User: The target is a DUF7793 domain-containing protein from Bacteroidota. The site combines a helical stretch with nearby strands and a loop, and the binder is a nanobody.

Target: MKKQSFKYITIWTNDEHPDVLFSAYASKLEITLDIAHELIRSRLEFCDGKPMYVLIDFTNVKSVTKEARDYMNSPDGGLKGVLGGAFLSANVVATLFINLFLKVSPPVVPAKFFTNRVDALVWLQKIRIEKLEFA

Starting nanobody: QVQLQESGGGLVQSGGSLRLSCAASRNISDFVDMGWYRQAPGNQRELVASILGGDFLRYVDSVKGRFTISRDIAENTVYLQMNSLNPEDTAVYYCKGTTLEGYEPIPYWGKGTQVTVSS

Co-folded model of the target and the binder:
């Protein structure tokens, strides 16, 4: 297991799920564009640029600006080095609307929001297994 | 702490059937995955069958169509129904389950149950 705390995010791996980055944001974070750049830099530094599946605990995030959201969803920005992403959210209703939007406007990599961390990890493992069996 | 207890192993003739049970000390709906592994003497432990999340099933090719994994939430138990057994199925069978403790996936193993298939 490898674990590192950065300014806005703690990131770790576990031998049971070696292709998955687990991460949790700092408490009550308001994600501006500058913070989004630092979040992505921290992840890429942690994994030495290696592509990974990510499980991100978003429950402590207070807000995300439009510019930060756009950067975090961009292929050359926030999605750089991401094979698929599961995001934990505290808001059940928002999670349903966001997932419906992602279905209509799919991102370049698989992405889904969950309110339950077990369901999030199950989903990540399912898409990982399906990708390995199909590729 | 999580405990997994296997039962149902034993000696059976080729062509016969056995049903293995794995009783968990914790609600099995809390597991990310549960499954069965086996180890024959001189071999590495191999996956036999698994349930991911409760409805995504996987089997090693050598048991497809003969073995069925299932779970019973009310009994807090995972089963492996083994049909059309042959001597190559002889092994110690282990139950495995993975939970999330906070943000950490934690694997748990049973102590194993011997399955012996005679010719």

How should I read the results?

Reply: All structures and binding effects here are computed, not measured in a laboratory. Each candidate mutates the current lead, the best nanobody so far, and is compared with it. Numbering is sequential along each chain, not an antibody scheme.

User: What does V32L do in CDR1?

Reply: V32L is predicted to be neutral, so valine stays. Val32 touches target Leu121, and the longer leucine also reaches Val118. Meanwhile, binder Arg58 loses its salt bridge to target Glu133, perhaps offsetting that gain.

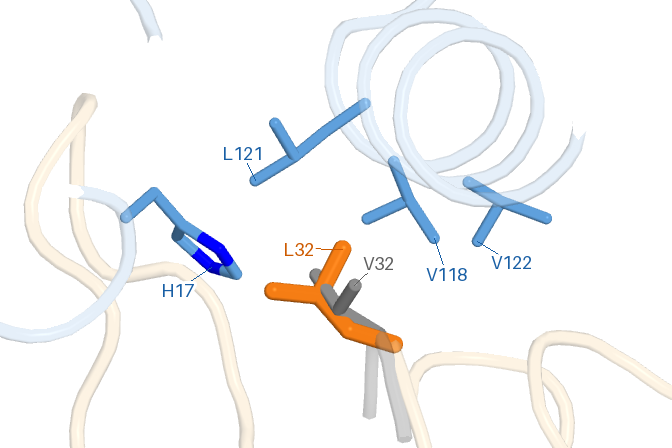
V32L, with the old side chain gray, the new one orange, and target residues including Val118 and Leu121 blue. These views use one predicted model apiece and draw its polar contacts as dashes; the text goes by what most predictions agree on, which may be fewer bonds.

User: And P107H in CDR3?

Reply: P107H comes out far behind in the prediction. Pro107 rests against target Glu16, whereas the histidine candidate cannot be placed reliably. Proline's rigid ring may help shape CDR3.

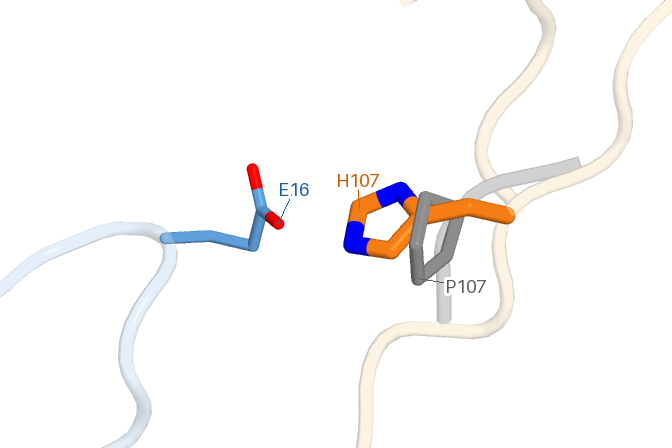
P107H beside target Glu16.

User: What about L52N+G102S?

Reply: Predicted binding is much weaker, with no dependable pose. In the current lead, CDR2's Leu52 lies against target Val122, Gln125 and Lys126, while CDR3's Gly102 makes a backbone hydrogen bond to target Arg117. Either lost hydrophobic contact or a strained backbone could be responsible.

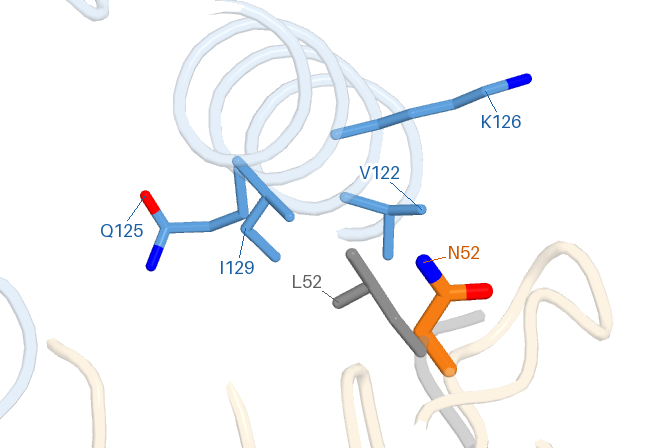
L52N laid onto the current lead's pose, near target Val122, Gln125 and Lys126.

User: How does P105V fare?

Reply: P105V comes out ahead in the prediction and becomes the current lead. Both residues at this CDR3 position meet target Asn14, Glu16, His17 and Phe22, so the contacts alone do not explain the gain. Valine frees a backbone NH for hydrogen bonding, which may help.

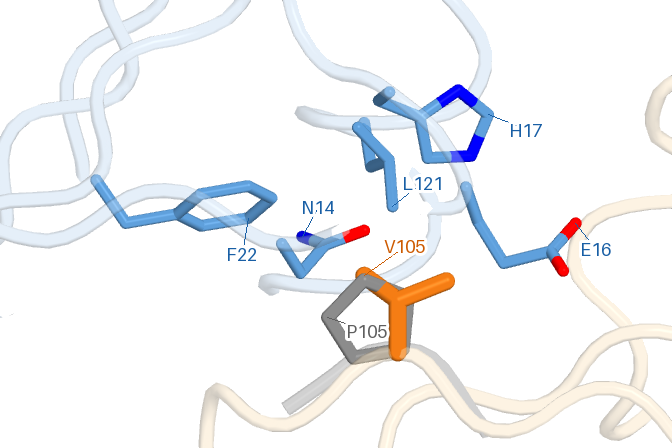
P105V among target Asn14, Glu16, His17 and Phe22.

User: What happens with P107Q?

Reply: The modelled interaction gets weaker. Glutamine touches target Glu16 as proline does, but binder Lys96 loses its salt bridge to that glutamate, a plausible cost. Proline stays.

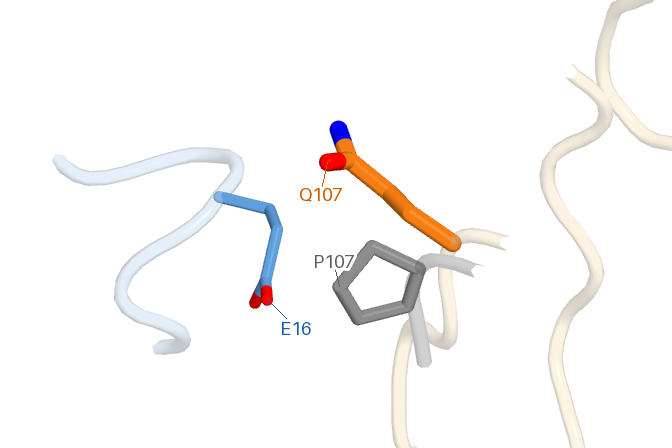
P107Q next to target Glu16.

User: And L100Q in CDR3?

Reply: L100Q is computed to be highly unfavorable. Leu100 covers Arg117, Val118 and Leu121 on the target helix, and with glutamine the docking becomes uncertain. A polar amide probably suits this largely hydrophobic patch poorly.

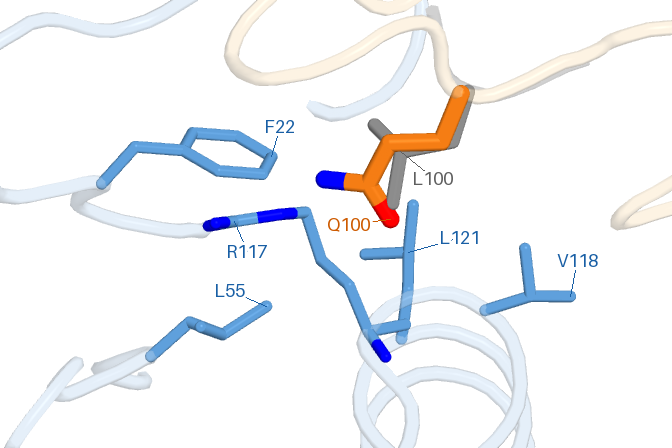
L100Q facing target Arg117, Val118 and Leu121.

User: What does R58F do in CDR2?

Reply: R58F is predicted to be strongly deleterious, leaving no trustworthy pose. Arg58 leans on target Ile129 and forms a salt bridge with Glu133. Phenylalanine offers nonpolar surface, but may miss arginine's flexibility or charge.

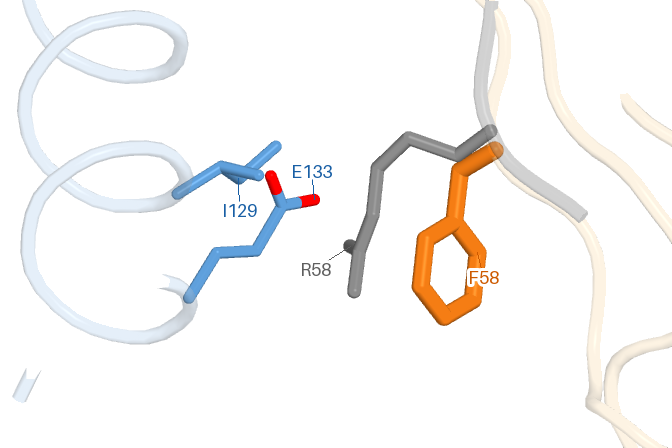
R58F near target Ile129 and Glu133.

User: How about L52Y+G102V?

Reply: This pair falls far behind in the prediction, and its placement is unresolved. Tyrosine may crowd the target helix where Leu52 fits, or branched valine may distort the backbone that bonds to target Arg117. The two effects cannot be separated.

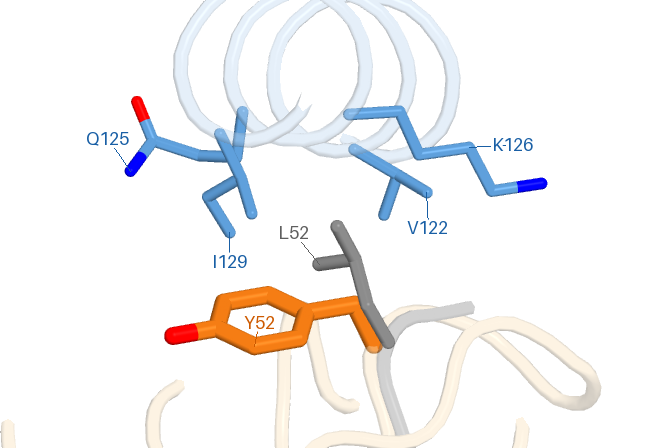
L52Y alongside target Val122, Gln125 and Lys126.

User: What comes of P107R?

Reply: Predicted binding is weaker. Arginine turns proline's simple contact with target Glu16 into a salt bridge, so the contacts do not explain the loss. Proline's shape may matter more here than an added charge pair.

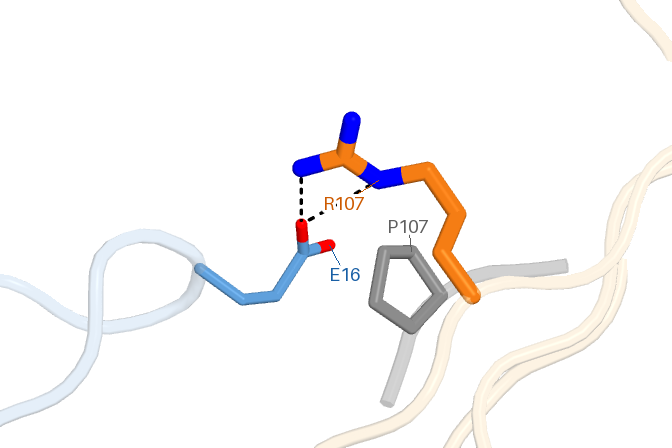
P107R with target Glu16.

User: And L100Y?

Reply: L100Y is computed to be favorable and joins P105V in the current lead. Tyrosine keeps leucine's contacts with target Arg117, Val118 and Leu121, and extends to Phe22 and Leu55 on the target's strands. This broader hydrophobic coverage apparently outweighs binder Tyr103 losing contact with target Arg117 and Asp57, including its hydrogen bond to the latter.

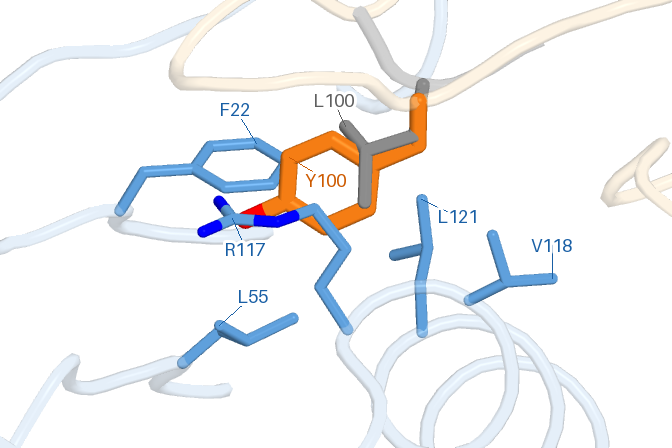
L100Y among target Phe22, Leu55, Arg117, Val118 and Leu121.

User: What does F56N do in CDR2?

Reply: The modelled interaction gets weaker, so Phe56 remains. Its ring sits against target Lys126 and Ile129, which asparagine only grazes. The small amide probably cannot cover isoleucine and lysine's hydrocarbon stem as well.

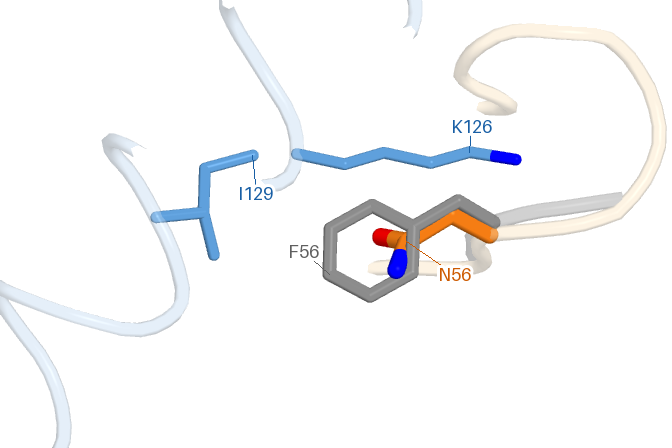
F56N beside target Lys126 and Ile129.

User: How does L52G compare?

Reply: L52G is predicted to be severely deleterious, with no reliable binding position. Glycine removes the side chain that meets target Val122, Gln125 and Lys126. As a lone mutation, it suggests that Leu52 matters in its own right.

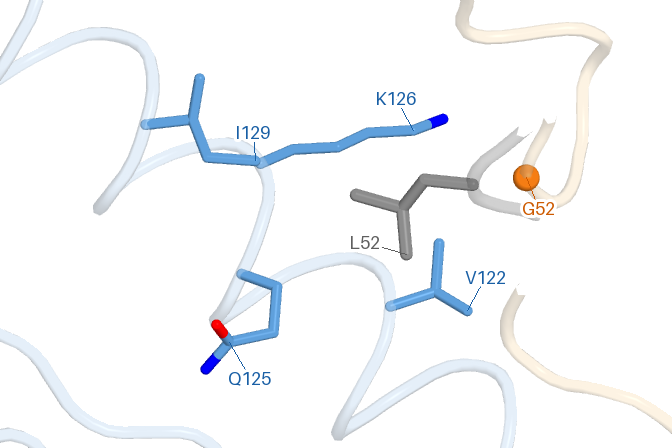
L52G superimposed on the current lead's pose, by target Val122, Gln125 and Lys126.

User: What about R58L+P107D?

Reply: Predicted binding is far weaker, and the complex is uncertain. In the current lead, Arg58 contacts target Ile129 and Pro107 contacts target Glu16. Aspartate could repel that glutamate or loosen CDR3, but the leucine may also contribute.

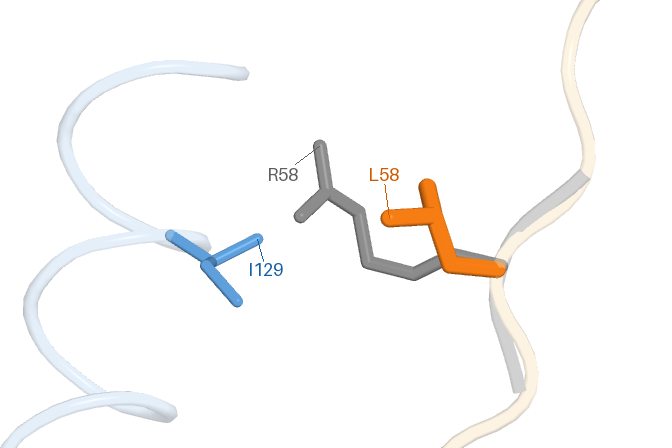
R58L overlaid on the current lead's pose, near target Ile129.

User: And Y103Q+I106T in CDR3?

Reply: The modelled interaction gets stronger, and both mutations enter the current lead. Tyr103 touches target Trp12 and Ala24. Glutamine stays against Trp12, gains a backbone hydrogen bond with it, and hydrogen-bonds to target Lys3. Binder position 106 makes no lasting contact before or after. The new bonds to the strands plausibly help, but neither mutation is tested alone.

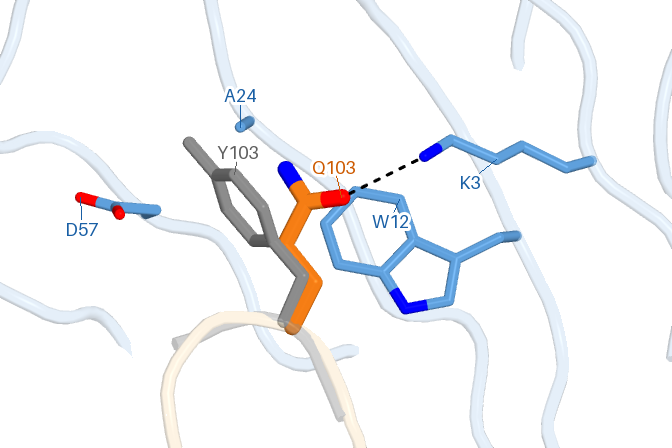
Y103Q among target Lys3, Trp12, Ala24 and Asp57.

User: What happens with Y100R?

Reply: Y100R is computed to be very unfavorable and yields no credible pose. Tyrosine spans the target patch around Phe22, Leu55 and Leu121. Arginine would probably bury a positive charge there, close to target Arg117.

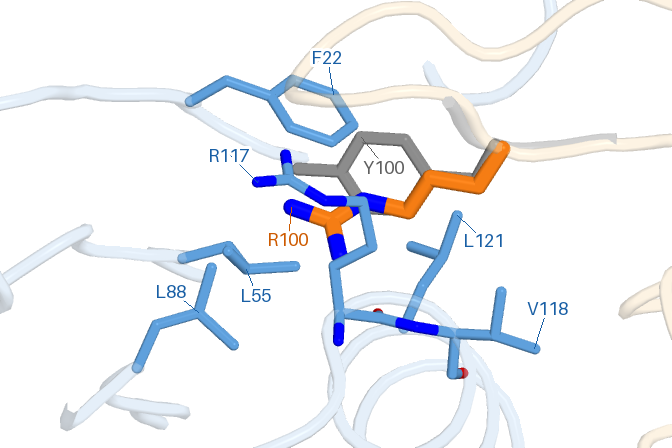
Y100R placed in the current lead's pose, amid target Phe22, Leu55, Arg117 and Leu121.

User: How does E101D fare in CDR3?

Reply: E101D comes out far behind in the prediction, with its docking in doubt. Glu101 only brushes target Arg117, and aspartate keeps the charge, so the contacts offer no explanation. The shorter side chain might alter the loop's shape.

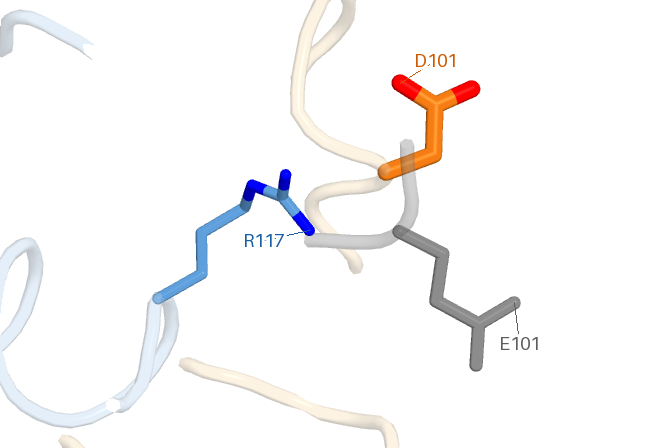
E101D near target Arg117.

User: And R58G?

Reply: The modelled interaction gets much weaker. Glycine gives up arginine's contact with target Ile129, and binder Tyr100 also loses touch with target Val118. Arg58 may therefore help seat the whole nanobody along the helix.

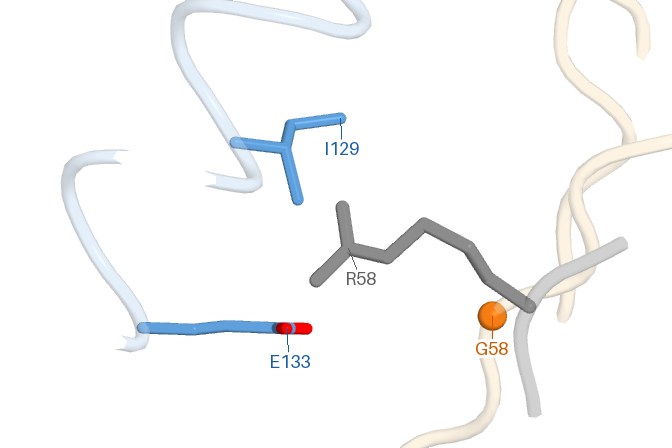
R58G with target Ile129 and Glu133.

User: What does R58H+G102D do?

Reply: This candidate is predicted to be strongly deleterious. His58 keeps the contact with target Ile129 and adds a hydrogen bond to Glu133. However, Asp102 only skims target Arg117, losing glycine's backbone bond, and binder Gln103 loses its hydrogen bonds to target Lys3 and Trp12. That suggests a displaced CDR3, though either mutation could contribute.

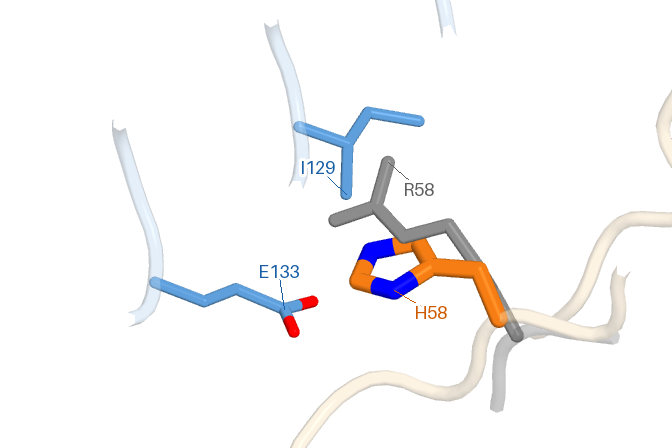
R58H beside target Ile129 and Glu133.

User: Which design is best overall?

Reply: The nanobody carrying L100Y+Y103Q+P105V+I106T comes out far ahead of the start in the prediction, with a confidently modelled interface.

Final nanobody: QVQLQESGGGLVQSGGSLRLSCAASRNISDFVDMGWYRQAPGNQRELVASILGGDFLRYVDSVKGRFTISRDIAENTVYLQMNSLNPEDTAVYYCKGTTYEGQEVTPYWGKGTQVTVSS

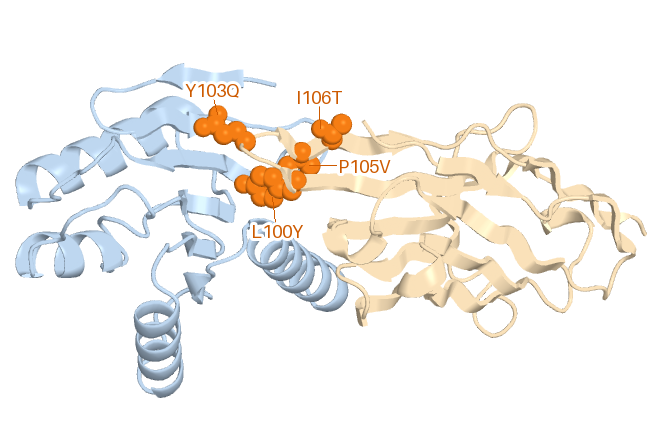
The final complex, with the target pale blue, the binder pale orange, and the mutated side chains as orange spheres.

User: What does this target want from a binder?

Reply: The predictions favor hydrophobic coverage of the helix and adjoining strands, bordered by polar bonds. In CDR3, that means aromatic Tyr100 reaching target Phe22 and Leu55, with compact Val105 against target Phe22 and Leu121 and making a backbone hydrogen bond with Asn14. Gln103, favored together with Thr106, bonds to target Lys3 and Trp12. Gly102 holds target Arg117 through a backbone bond, though its replacements are only tested in pairs. Positive Lys96 and rigid Pro107 meet target Glu16.

Along the helix, the predictions favor keeping the binder's aliphatic Leu52, aromatic Phe56 and long Arg58, with either valine or leucine at position 32. Binder Asp55 adds a salt bridge to target Lys126. They disfavor glutamine or arginine at binder position 100, smaller side chains at 52, 56 or 58, replacing Pro107, and even shortening Glu101. An added contact or salt bridge does not by itself mean stronger predicted binding.